The binder covered a surface of the ribonuclease P protein component from Chloroflexota where strands carrying small hydrophobic side chains lay among arginine-rich helices and loops.

The target sequence was: MQRRFRLQRASEFQRVRRRGTSHAHPLMVVVVAPNAEVSFRIGVTASRAVGTAVNRNRARRRLRAALHPLLPALRPGVDLVITARRPLLEAPWAEVCAALRVLLHRAGCLMTDNGQSGTPDRD

The starting design, a helical minibinder of 73 residues, was: DEEIDALFDEAFKLLKKVKDKKLKRRLNRGIGYIIWSFDDAEDDPKNRKELLKEVKAAAIKLRDAIKKAVEAQ

Computed backbone of the complex, before any changes:
């Protein structure tokens, strides 16, 4: 993910976590807050309950991989913090992807784009 | 702490049973907030013990609130 789409400072993570709206799933938590930017920004983290540094890196890698194909559908004007919970390490890949998609939809982070279905036939 | 993780897992299982959509969303947000507090406690070695006690108490209260909501419907 390009650097311009990343939350980079601890203070930015803290602001989103404190001021944003939380959406929890057994595998991960998504917090969303509006931002004053013209794009979206995303921080990906892993809970320390995930365990060792190796396991935390693996959890972050799984989350980033699941997030990557969804980036084109993310709407501008939001900051997201996505935290892997311990169960994510051993969750089936399809469940990780589905959880992320559901949470982003519930959070209102996906653009309402009718491009997949095209324009209505009537004109 | 494995005990706190178990409280979250139980809370998620109970939350599936809540029928009121507005209440379910509010309780879900509560679970998320407590999970973040757990992460904050784990990242604060100086205050970790006391913060984890607070997190556990909050998780128990939330789990019990969800349980009562399920039993009342």

On binder helix 1, D5 and D9 formed salt bridges with target R85, while F12 rested against target A24, H25 and P26. Helix 2 laid I31, I35 and W36 across the strands, and its acidic end met target R17, S47 and R48. All structures and binding outcomes here were computed, and none was measured. Each design was built from, and compared with, the best one so far, called the template.

The first design carried G32Y in helix 2 and was predicted to bind far worse. Binder G32 had only grazed target S22, A24 and V29, and with tyrosine there the binder could not be placed with confidence. The helix probably ran too close to the strands to admit a ring where glycine had only a hydrogen.

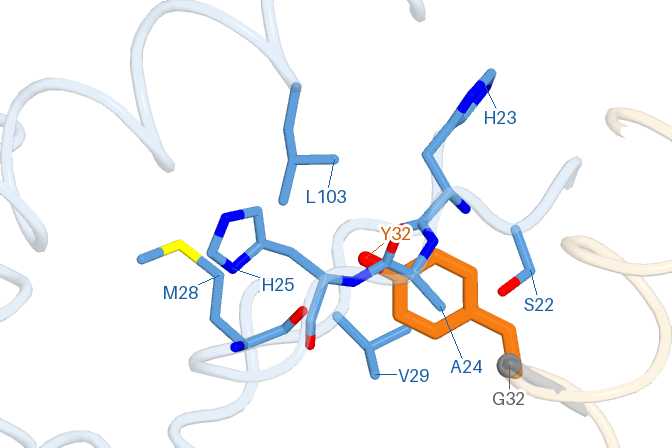
G32Y laid onto the template's pose, with the old residue gray, the new one orange, and nearby target residues, including S22, A24 and V29, blue. Dashes in these pictures mark polar contacts in a single prediction; the text goes by what most predictions agree on, which may be fewer bonds.

Together, D9S and F12G were expected to reduce affinity greatly. They removed both the carboxylate that paired with target R85 and the ring that covered target A24, H25 and P26, and no reliable binding arrangement emerged. Either loss could have loosened helix 1.

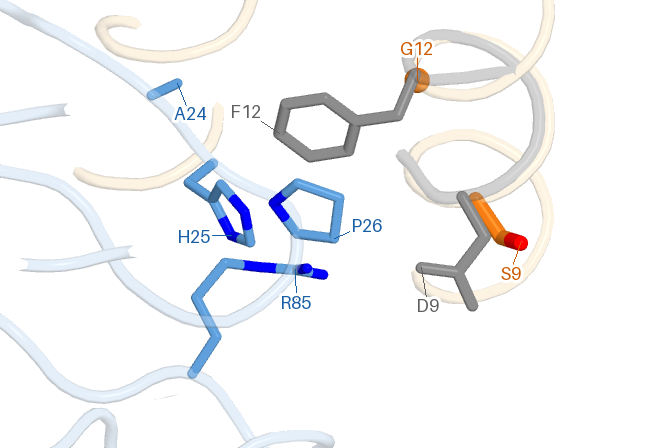
D9S and F12G laid onto the template's pose, beside target A24, H25, P26 and R85.

With F12L alone, the binder was predicted to bind much more weakly, and its position on the target became uncertain. Leucine kept the site hydrophobic, so the patch from target A24 to P26 seemed to favor the size or flat face of phenylalanine as well.

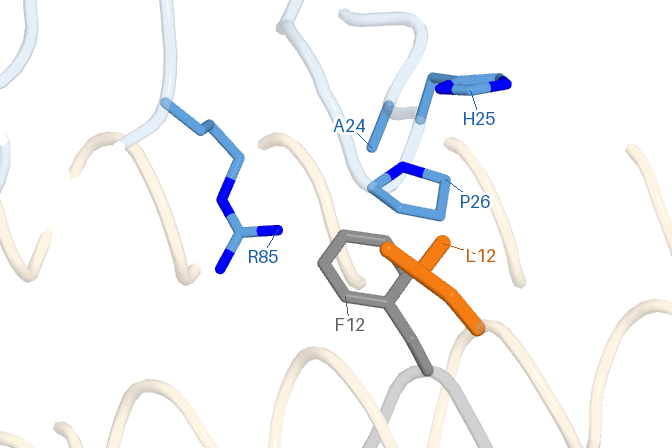
F12L with target A24, H25, P26 and R85.

The mutation E42L, near the end of helix 2, was predicted to stabilize the complex. The glutamate had leaned against target R48 and hydrogen-bonded to it through the binder backbone. Leucine kept both interactions and also reached target A49, although binder I31 eased away from target A24. The added nonpolar contact plausibly outweighed a charge that had formed no salt bridge. E42L entered the template.

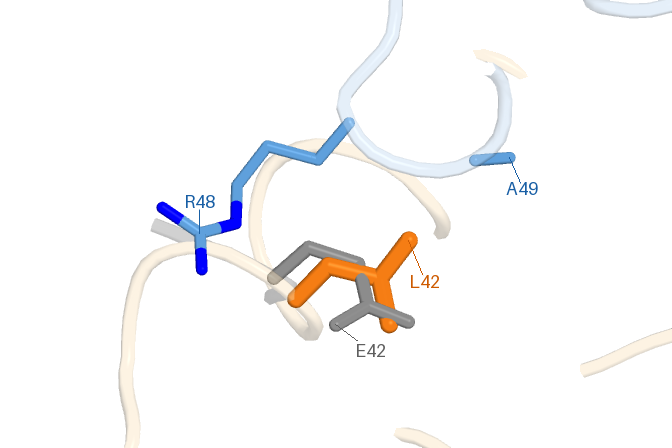
E42L beside target R48 and A49.

A design combining E2Q and I31Y was predicted to bind far worse. Binder E2 had only brushed target R86, as I31 had target A24, and the variant gave no trustworthy complex. Tyrosine may have crowded the closely fitting face of helix 2, but its effect could not be separated from the loss of charge at position 2.

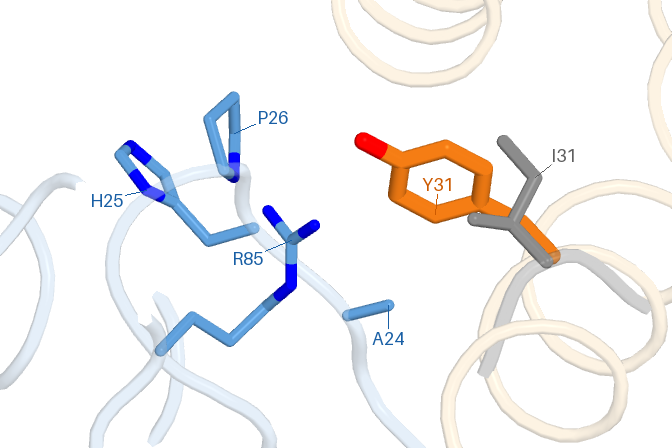
I31Y near target A24, H25, P26 and R85.

Pairing F12I with K22D was predicted to destabilize the complex severely, leaving no dependable placement. Isoleucine replaced the ring over target A24, H25 and P26, while aspartate put a negative charge where lysine had lain against target D123. Poorer packing, charge repulsion or both could have been responsible.

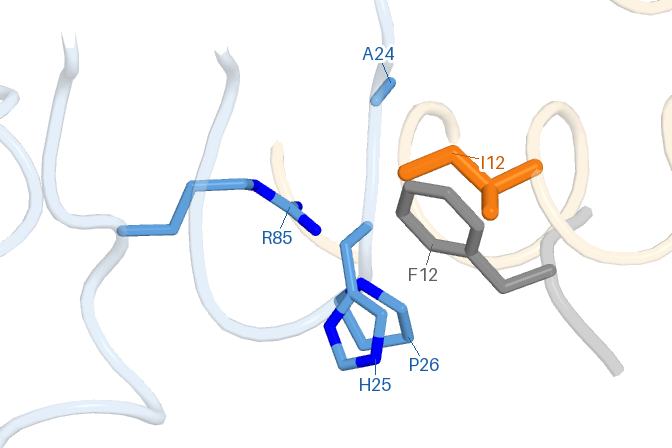
F12I with target A24, H25, P26 and R85.

In helix 3, E50Q left predicted affinity essentially unchanged. Neither glutamate nor glutamine made lasting contact with the target, which probably explained the indifference, and the template kept E50.

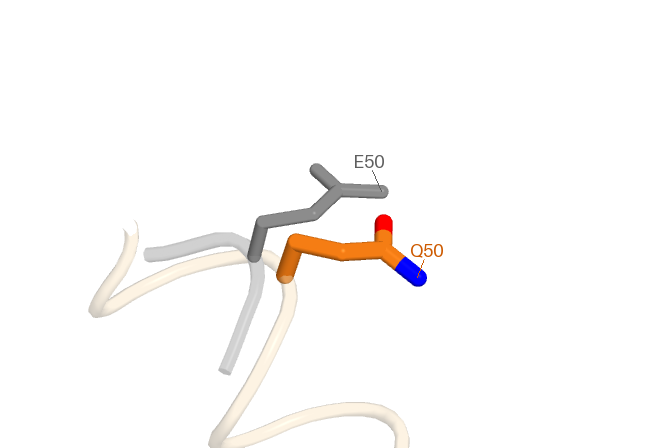
E50Q, with no target residue close enough to be drawn.

The K22Y design was predicted to bind about as well as the template. Lysine had rested on D123 at the target's C terminus, whereas tyrosine only skimmed target R122 and D123. This contact with the tail appeared to contribute little, and the mutation was not retained.

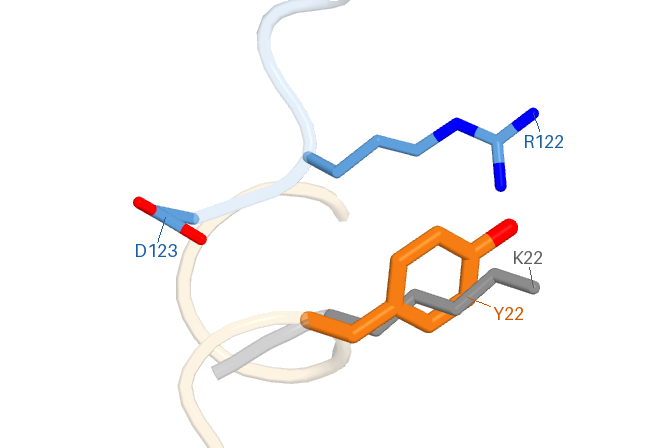
K22Y near target R122 and D123.

The next design joined F8I with Y33R and was predicted to bind more tightly. At binder position 8, both side chains made only glancing contact with target R85. Binder Y33 had lain against target S22, but R33 found no steady partner. These contacts did not explain the gain, and neither mutation could be credited alone. Both joined E42L in the template.

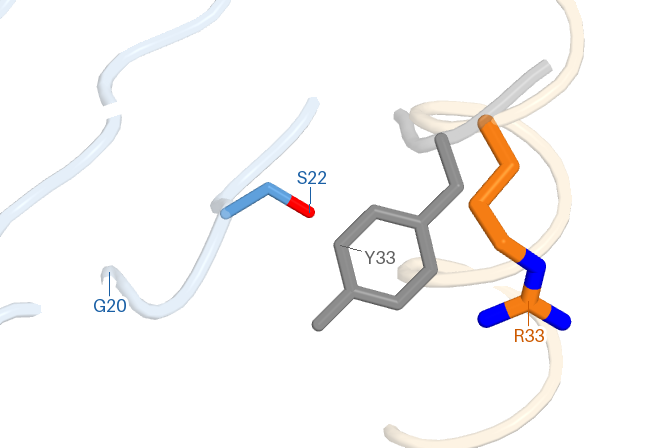
Y33R beside target G20 and S22.

Introducing K21L made no appreciable difference to predicted binding. The lysine had touched target D123, and leucine held no persistent contact, again suggesting that the target's tail offered little support. The template kept K21.

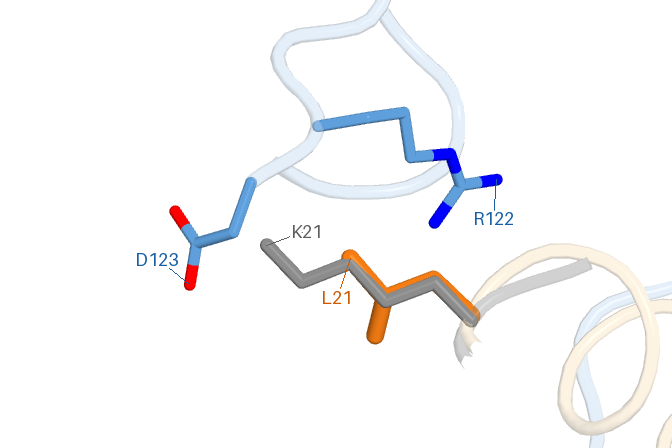
K21L near target R122 and D123.

The combination of N28W and G32T was expected to reduce affinity sharply. Binder N28 had nestled against target A24 and hydrogen-bonded to its backbone, with G32 just reaching target S22 and A24. The variant could not be positioned reliably. Tryptophan removed the hydrogen-bonding amide, and both mutations added bulk, so crowding was a reasonable inference, as with G32Y, though the share of each remained unknown.

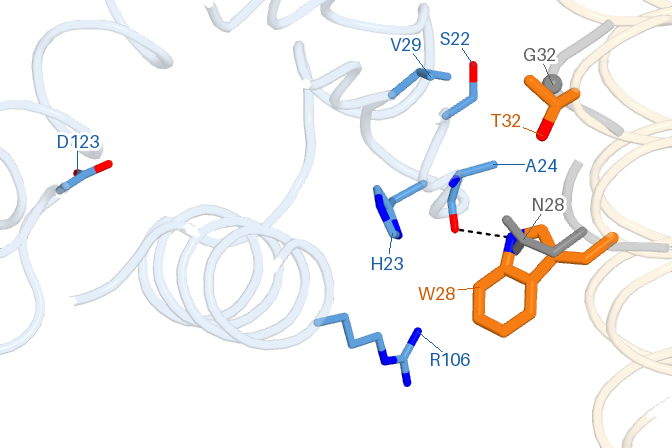
N28W and G32T with target residues including S22, H23, A24 and V29.

The single mutation W36I was predicted to bind far better. In the template, tryptophan had contacted target R17 and V31, and isoleucine retained only V31. Elsewhere, however, binder D39 gained a salt bridge with target R17, the backbone of binder R29 hydrogen-bonded to target S22, and binder I31 settled back onto target A24. The smaller side chain probably let helix 2 seat more closely along its length. W36I was carried forward.

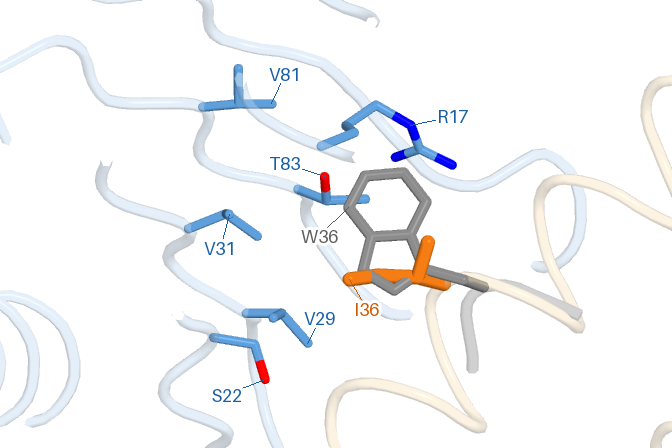
W36I among target R17, S22, V29, V31, V81 and T83.

With I8V and R25Y, predicted affinity stayed about level. Valine, like isoleucine, scarcely reached target R85. Binder R25 had sat against the like-charged target R122, and tyrosine lay against target R106 instead. Relieving that apparent repulsion brought no net benefit in this pairing, and neither mutation was kept.

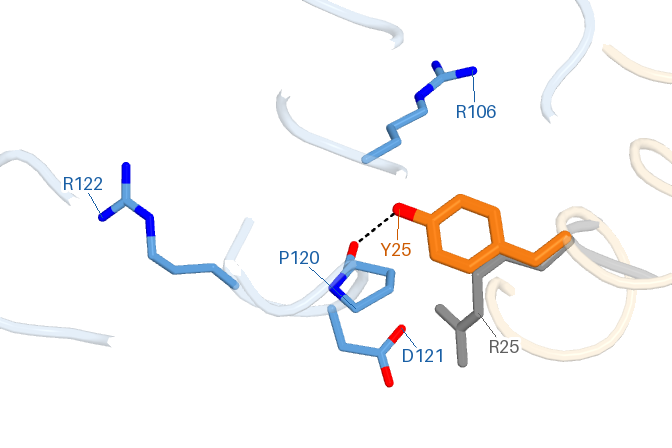
R25Y with target R106, P120, D121 and R122.

When F12L was made in the current template, the design was predicted to bind worse. Leucine still met target A24 and P26 but lost H25, supporting the idea that the aromatic ring spanned this patch more fully. The penalty was milder than before, perhaps because helix 2 now held the binder in place. F12 stayed.

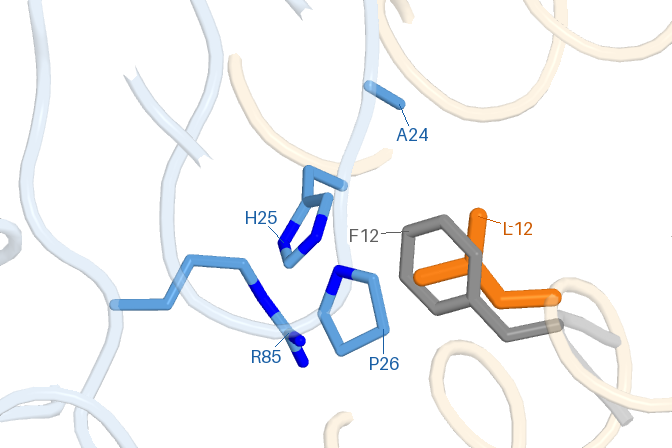
F12L beside target A24, H25, P26 and R85.

The mutations R33K and D43E were together expected to leave affinity much the same. Binder R33 had made light contact with target R17, R18, G20 and S22, and lysine brushed only S22. Glutamate preserved the packing and salt bridge of binder D43 with target R48. With both charges conserved, the interface changed little, and the template stood.

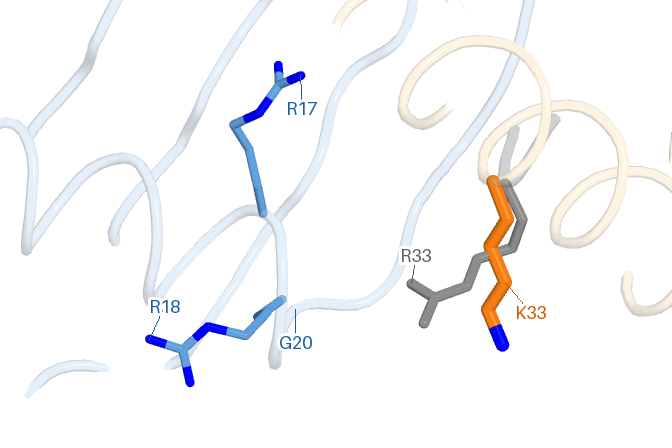
R33K near target R17, R18 and G20.

At the end of helix 2, D43G was expected to enhance affinity. Glycine gave up the salt bridge with target R48 and hardly contacted it, but binder D39 took over the pairing, and binder I8 now pressed against target R85. Removing the side chain may have freed the arginine to reach a better-placed partner, or glycine may have let the helix end adjust. The mutation was kept.

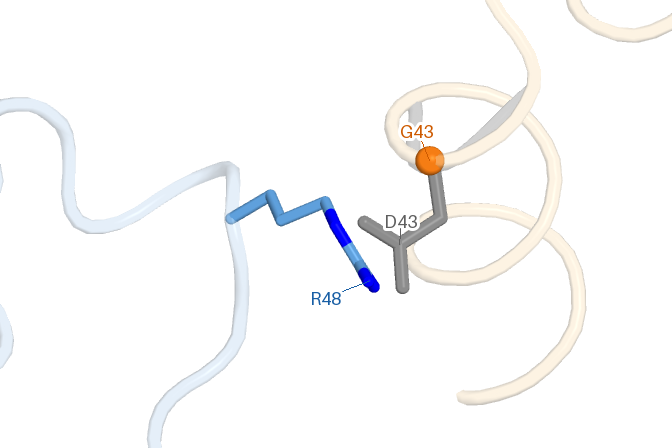
D43G beside target R48.

This last design was the best overall. It carried F8I, Y33R, W36I, E42L and D43G, had a confidently modelled interface, and was predicted to bind far better than the starting design.

Its sequence was: DEEIDALIDEAFKLLKKVKDKKLKRRLNRGIGRIIISFDDALGDPKNRKELLKEVKAAAIKLRDAIKKAVEAQ

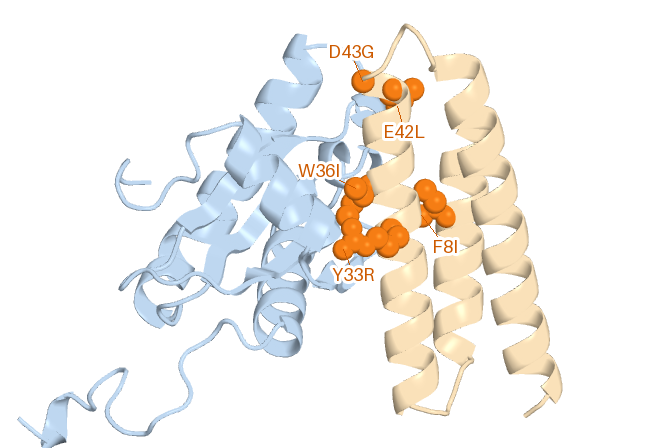
The final complex, with the target pale blue, the binder pale orange, and side chains that differ from the start as orange spheres.

Against this target, the predictions favored a close-fitting hydrophobic center bordered by acidic side chains. Helix 1 did best with phenylalanine at position 12, covering target A24, H25 and P26, while binder D5, D9 and I8 gathered around target R85. On helix 2, the best design kept N28 for its hydrogen bond to the target backbone, glycine at 32, and nonpolar I31, I35 and F38 against target A24, V29 and A49, respectively. Isoleucine was strongly preferred to tryptophan at 36, apparently for the contacts it allowed elsewhere, and leucine to glutamate at 42.

Charge appeared useful where it was well placed. Binder D39 paired with target R17 and R48, binder D40 with target R17, and binder R33 ultimately hydrogen-bonded to the backbone of target R17 and G20, although none of these was tested alone. At binder position 43, glycine was favored over an acid. The predictions argued against replacing the ring at 12 or adding bulk around 28, 31 and 32, and changes facing the target's C-terminal tail offered no evident gain.